Client: The target is a DUF6894 domain-containing protein from Rhizobium: MLYYFNLCSDDWIDIDQQGVDLPTLEDARREADRAAREMVAELVLENRRIDGLRFEIADQDGNRLETVRFRDVIRFE

The starting nanobody is: QLQLVESGGGLVQAGGSMRLSCAASRNFRYYYAGWHRQAPGKQRELVAKIYQDDTDYADSVKGRFTISRDNTKNTVYLQMNSLKVEDTAVYYCAAAFSPPLLEYWGQGTQVTVSS

A model of the two together, with the target as the first chain:
Amino acid sequence: MLYYFNLCSDDWIDIDQQGVDLPTLEDARREADRAAREMVAELVLENRRIDGLRFEIADQDGNRLETVRFRDVIRFE
Amino acid sequence: QLQLVESGGGLVQAGGSMRLSCAASRNFRYYYAGWHRQAPGKQRELVAKIYQDDTDYADSVKGRFTISRDNTKNTVYLQMNSLKVEDTAVYYCAAAFSPPLLEYWGQGTQVTVSS
């Protein structure tokens, strides 16, 4: 199934026009988490804020299926 | 950090073609990617950018240059056709986490178009 990974902040949205073919929503959540962790690492190295950033996972009709917030992909314990 | 390495530059005759490549050190699917150039004594200017299927070109290169991307190879390309002497410049690959929250630049590759 195609899942679309829209990259969002409070001020802008970058629409994923291509999508990624993945077996399940759990796999889509895992991909968004993987990408967010990589981007958070870069943002931290550059001393940039991460609050408000998120992936919005959508289907081909644009229905929002899940949100993966950048702030939630970090482990503190 | 994300690293970008350009290749493919060199000397070419006017009217010729050349393809530039920019390899990223890791997956950069969710980044804008693009090519800029700087001729001697001029400001660096955007040549082409790509995000997903969306492309945009400077007016001076429309119809002659094509930007493309292969995410399986973490690479962005610039196909330059019908080259002109005024295309002579250092070409820089850039990637940006939109907009422009993080910017990454390659070292540049010289393109020289001889008449």
């Amino acid at each position: 199934m195609l899942y679309y990974f829209n990259l969002c902040s409070d001020d802008w949205i970058d629409i994923d026009q291509q999508g990624v073919d993945l077996p399940t929503l759990e796999d889509a959540r895992r991909e968004a988490d993987r990408a967010a962790r990589e981007m958070v690492a870069e943002l931290v190295l550059e001393n940039r804020r991460i609050d408000g950033l998120r992936f919005e996972i959508a289907d081909q009709d644009g229905n929002r299926l899940e949100t993966v917030r950048f702030r939630d992909v970090i482990r503190f314990e | 950090q994300l690293q970008l390495v350009e290749s493919g530059g060199g000397l070419v005759q006017a009217g010729g073609s050349m393809r530039l490549s920019c390899a990223a050190s890791r997956n950069f699917r969710y980044y804008y990617a693009g090519w800029h150039r700087q001729a001697p004594g001029k400001q660096r200017e955007l040549v082409a950018k790509i995000y997903q299927d969306d492309t945009d070109y400077a007016d001076s290169v429309k119809g002659r240059f094509t930007i493309s991307r292969d995410n399986t190879k973490n690479t962005v390309y610039l196909q330059m056709n019908s080259l002109k002497v005024e295309d002579t410049a250092v070409y820089y690959c850039a990637a940006a986490f939109s907009p422009p929250l993080l910017e990454y630049w390659g070292q540049g590759t010289q393109v020289t178009v001889s008449s």

Consultant: All structures and outcomes here are computed predictions, untested by experiment.

Client: Numbering sequentially along each chain, what does the binder edit Tyr32His do? This CDR1 tyrosine lies against the target's Asp14 and hydrogen-bonds to it.

Consultant: Computed binding goes up, and this design becomes the reference. Histidine keeps both contacts, while the binder's CDR2 gains hydrogen bonds to target Asp16 and Gln17. The smaller ring may let that loop settle better.

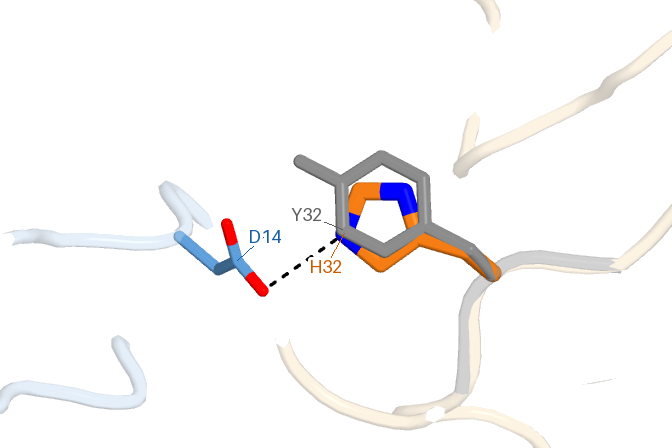
Tyr32His beside target Asp14, with the old side chain gray, the new one orange and the target blue. Here and below, any dashes link polar atoms that lie close in one sampled model; some don't hold up in repeat predictions, and the text doesn't count them.

Client: And Gln52Asn in CDR2? The glutamine hydrogen-bonds to target Asp16 and rests on Gln17 and Gln18.

Consultant: The predicted effect is strongly negative. Asparagine bonds to the backbone of target Ile15 instead, and binder His32 loses its hydrogen bond. The shorter amide probably cannot reach the same partners.

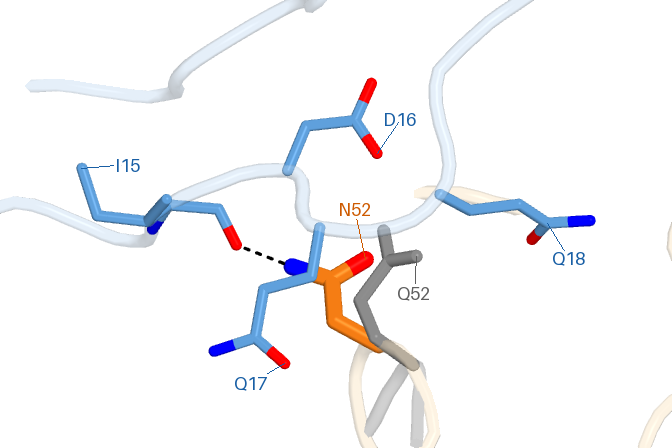
Gln52Asn with target Ile15, Asp16, Gln17 and Gln18.

Client: What about Ser98Gly + Pro99Asn in CDR3? The serine touches target Trp12, while the proline has no consistent contact.

Consultant: This is expected to be a stronger binder, and both edits join the reference. Asn99 now lies against target Trp12, which Gly98 only grazes. A more flexible loop may help, though neither edit can be credited alone.

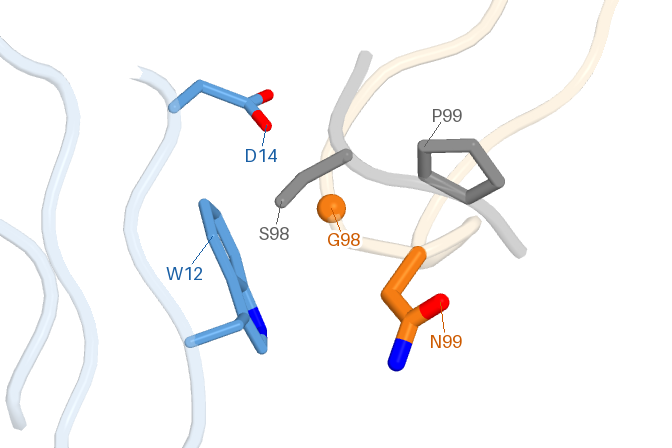
Ser98Gly + Pro99Asn with target Trp12 and Asp14.

Client: How does Arg29Ala fare? This CDR1 arginine forms a salt bridge with target Asp16, bonds to the Gly19 backbone and touches Val20.

Consultant: The design is far less likely to bind, by the model, and has no reliable placement on the target. Alanine lacks the charge and reach for those interactions, which suggests the arginine is an anchor.

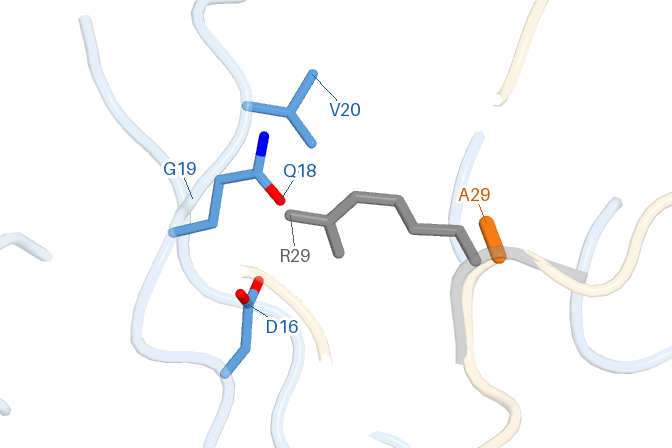
Arg29Ala with target Asp16, Gln18, Gly19 and Val20.

Client: And Gly98Phe, where the glycine just brushes target Trp12 and Asp14?

Consultant: Computed binding goes down sharply, and no trustworthy complex emerges. The loop may lack room for a ring, or need a backbone shape that glycine adopts more easily.

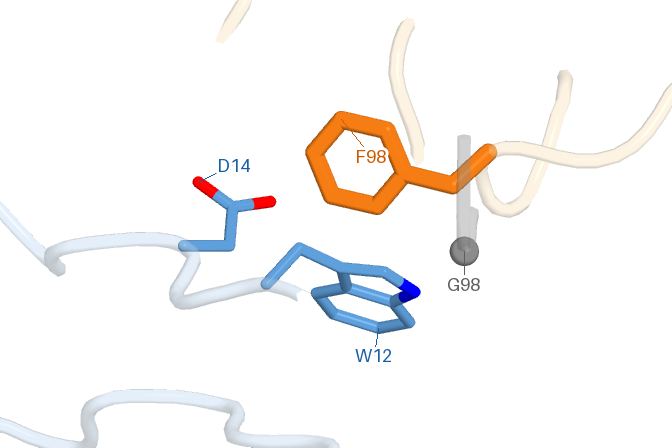
Gly98Phe with target Trp12 and Asp14.

Client: What happens with Tyr31Val? That CDR1 ring sits against Met39 on the target's helix.

Consultant: It is expected to be a much weaker binder. Valine makes no lasting contact, and binder Phe97 loses target Leu7, although CDR2 gains hydrogen bonds. Valine seems too short to maintain this hydrophobic packing.

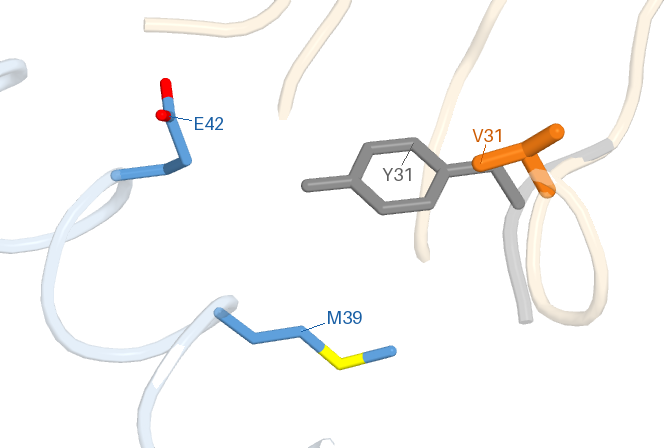
Tyr31Val with target Met39 and Glu42.

Client: And Tyr51Phe, in CDR2? The tyrosine leans on target Asp14.

Consultant: The predicted effect is positive, so the reference now includes Phe51. The ring stays against Asp14, while binder Gln52 and Asp53 gain hydrogen bonds with target Gln18 and Gln17, respectively. Removing the hydroxyl plausibly lets the loop fit more closely.

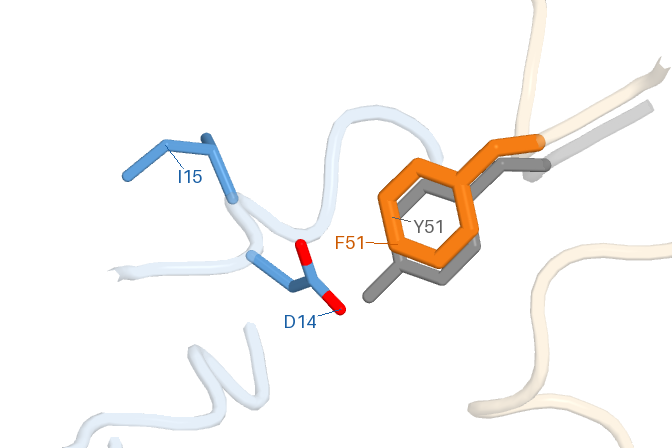
Tyr51Phe with target Asp14 and Ile15.

Client: What about Tyr30Phe + Tyr104Ala? In CDR1, Tyr30 nestles against target Phe5, Ala35 and Phe55 and hydrogen-bonds to Glu31. In CDR3, Tyr104 touches and hydrogen-bonds to target Glu42.

Consultant: Computed binding goes down. Phe30 keeps the packing but cannot bond to target Glu31, and Ala104 has no regular partner. Losing either link to the helix's glutamates could be responsible, and this design cannot separate them.

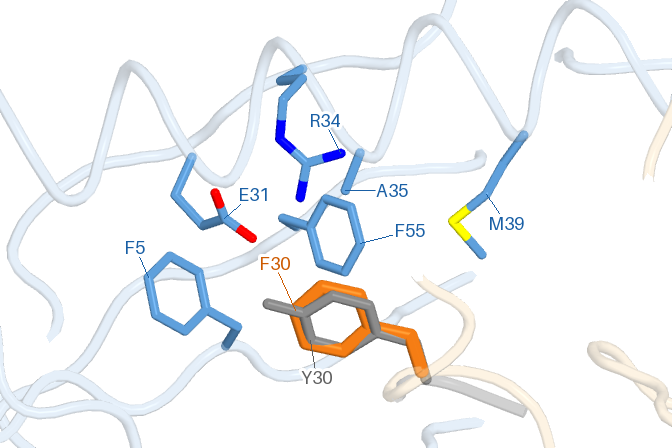
Tyr30Phe with target Phe5, Glu31, Arg34, Ala35, Met39 and Phe55.

Client: How does Gly98Pro do? In the reference, the glycine only skims target Trp12.

Consultant: By the model, it is less likely to bind. Proline does pack against Trp12, but binder Leu101 loses target Leu43, and binder Gln52 loses its bond to target Asp16. As with phenylalanine, the loop may be pushed out of its preferred shape.

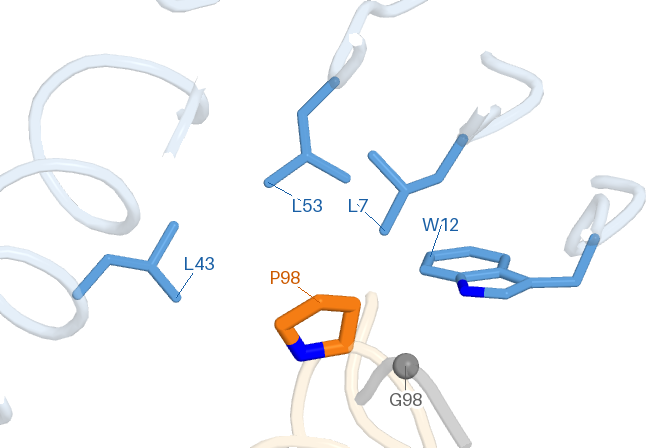
Gly98Pro with target Leu7, Trp12, Leu43 and Leu53.

Client: And Gln52Arg? The glutamine now lies along target Asp16, Gln17 and Gln18, bonding to Asp16 and the Gln18 backbone.

Consultant: The predicted effect is large and negative. Arginine forms a salt bridge with target Asp16 and reaches the Phe5 backbone, but binder Asp53 and Asp54 lose their bonds to target Gln17. Taken with asparagine, this suggests that glutamine's length suits the site, and that an added charge pair cannot replace the fit.

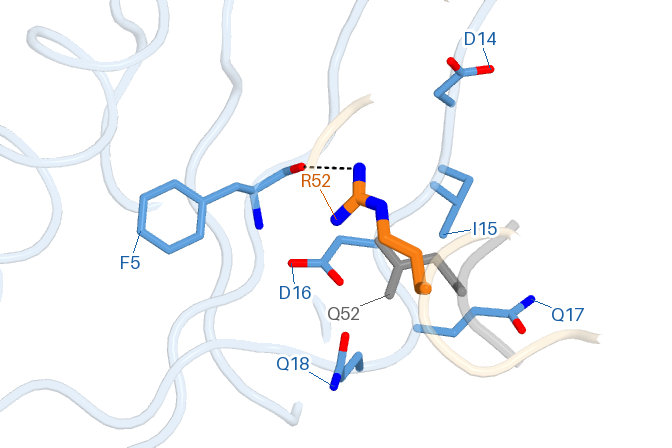
Gln52Arg with target Phe5 and Asp14 through Gln18.

Client: What does Phe51Arg do, replacing the ring that rests on target Asp14?

Consultant: Computed binding drops steeply. Despite its opposite charge, arginine hardly meets Asp14, and binder Gln52 loses contact with target Gln17 and Gln18. Shape appears to matter more than charge here.

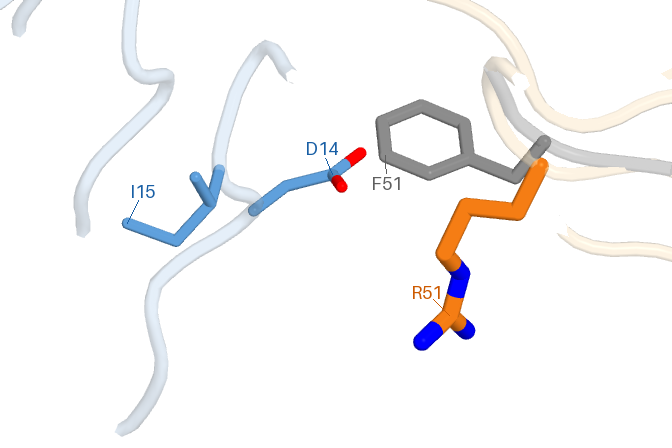
Phe51Arg with target Asp14 and Ile15.

Client: And Arg26Asn + Phe97Tyr? The CDR1 arginine forms a salt bridge with target Glu42, and the CDR3 phenylalanine sits among target Leu7, Met39 and Leu43.

Consultant: The pair is expected to give a far weaker binder. Asn26 only grazes target Glu38 and Glu42, while Tyr97 trades target Leu43 for Trp12. The cost could come from the missing salt bridge, a hydroxyl in a greasy patch, or both.

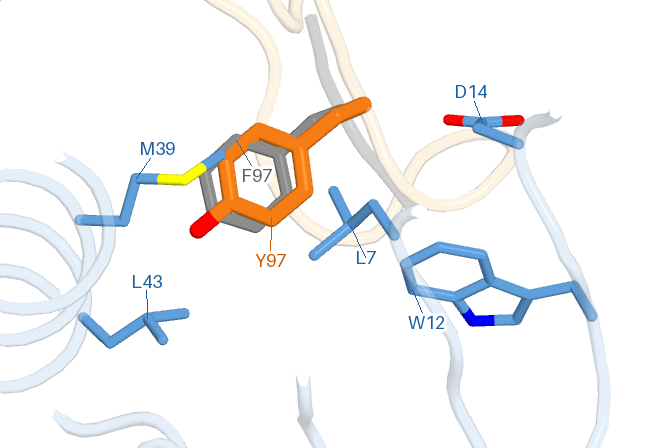
Phe97Tyr with target Leu7, Trp12, Asp14, Met39 and Leu43.

Client: What about Phe51Leu, at that same contact with target Asp14?

Consultant: The predicted effect is negative. Leucine still touches Asp14, but binder Gln52 and Asp53 lose the hydrogen bonds that came with phenylalanine. A flat ring may support the loop better than a branched chain.

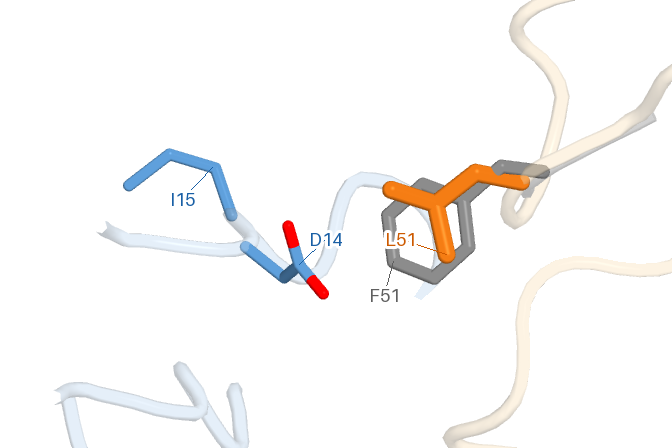
Phe51Leu with target Asp14 and Ile15.

Client: How does Arg29Leu + Phe51Val fare? The arginine engages target Asp16, Gly19 and Val20, and the ring covers target Asp14.

Consultant: It is much less likely to bind, by the model, which finds no dependable bound arrangement. Both positions were sensitive in earlier designs, so losing the charge and losing the ring may each contribute.

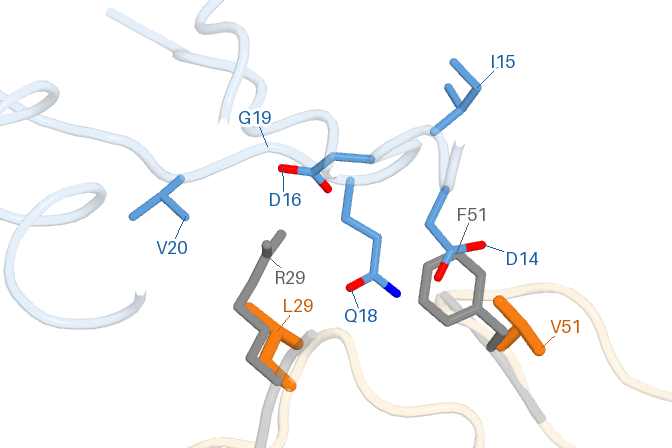
Arg29Leu + Phe51Val laid onto the reference's pose, with target Asp14, Ile15, Asp16, Gln18, Gly19 and Val20.

Client: And Asp53Asn? This CDR2 aspartate bonds through its backbone to target Gln17, and both touches and hydrogen-bonds to Gln18.

Consultant: Computed binding is essentially unchanged, so the reference keeps aspartate. Asparagine retains both hydrogen bonds, suggesting that the negative charge is dispensable.

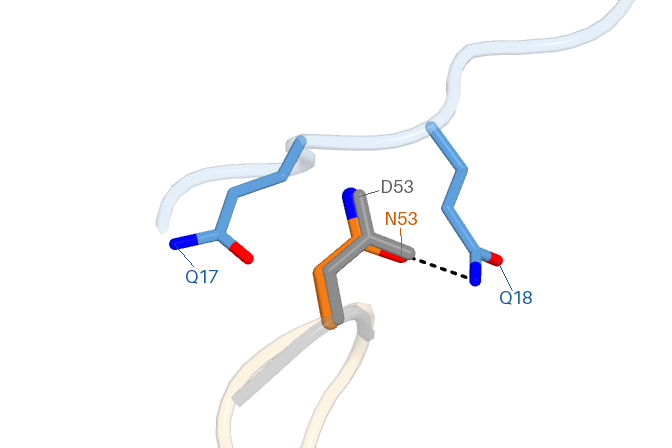
Asp53Asn with target Gln17 and Gln18.

Client: What does Tyr30Val do? The tyrosine contacts target Phe5, Ala35 and Phe55 and bonds to Glu31.

Consultant: Computed binding goes far down, with no credible complex to inspect. Valine probably can neither fill the ring's space nor replace its hydrogen bond.

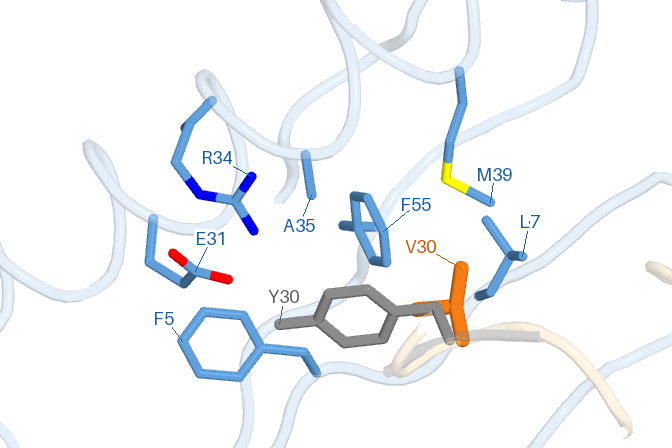
Tyr30Val laid onto the reference's pose, with target residues including Phe5, Glu31, Ala35 and Phe55.

Client: Which design comes out best overall?

Consultant: The one carrying Tyr32His + Tyr51Phe + Ser98Gly + Pro99Asn. It is expected to be a much stronger binder than the start, and its interface is predicted with confidence. Its sequence is: QLQLVESGGGLVQAGGSMRLSCAASRNFRYYHAGWHRQAPGKQRELVAKIFQDDTDYADSVKGRFTISRDNTKNTVYLQMNSLKVEDTAVYYCAAAFGNPLLEYWGQGTQVTVSS

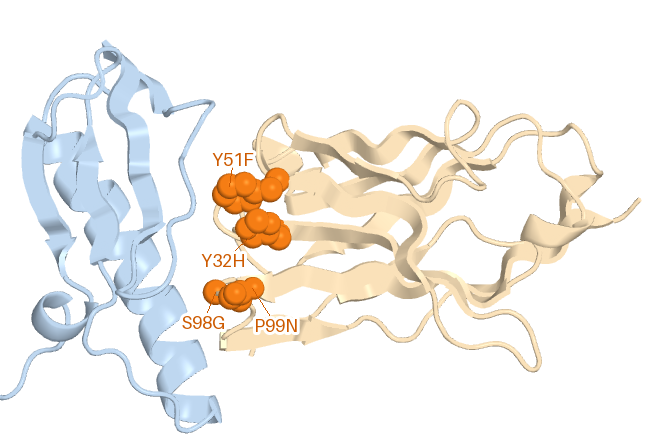
The whole final complex, with the target pale blue, the binder pale orange and side chains that differ from the start as orange spheres.

Client: So what does this target want from a binder?

Consultant: In CDR1, the predictions favor Arg29 pairing with target Asp16, Tyr30 against target Phe5, Ala35 and Phe55, and Tyr31 on target Met39. Around the target's loop from Asp14 to Gln18, they favor a close fit from the binder: histidine at 32, a ring without a hydroxyl at 51 and glutamine at 52, with either aspartate or asparagine at 53.

In CDR3 they favor Gly98 alongside Asn99. The best design also keeps hydrophobic Phe97, Leu101 and Leu102 around target Leu43, and Arg26 and Tyr104 on target Glu42, though no edit isolates their contributions.

The predictions argue against small side chains at binder positions 29 to 31, bulk or rigidity at 98, and arginine at 51 or 52, even with the target's aspartates so close.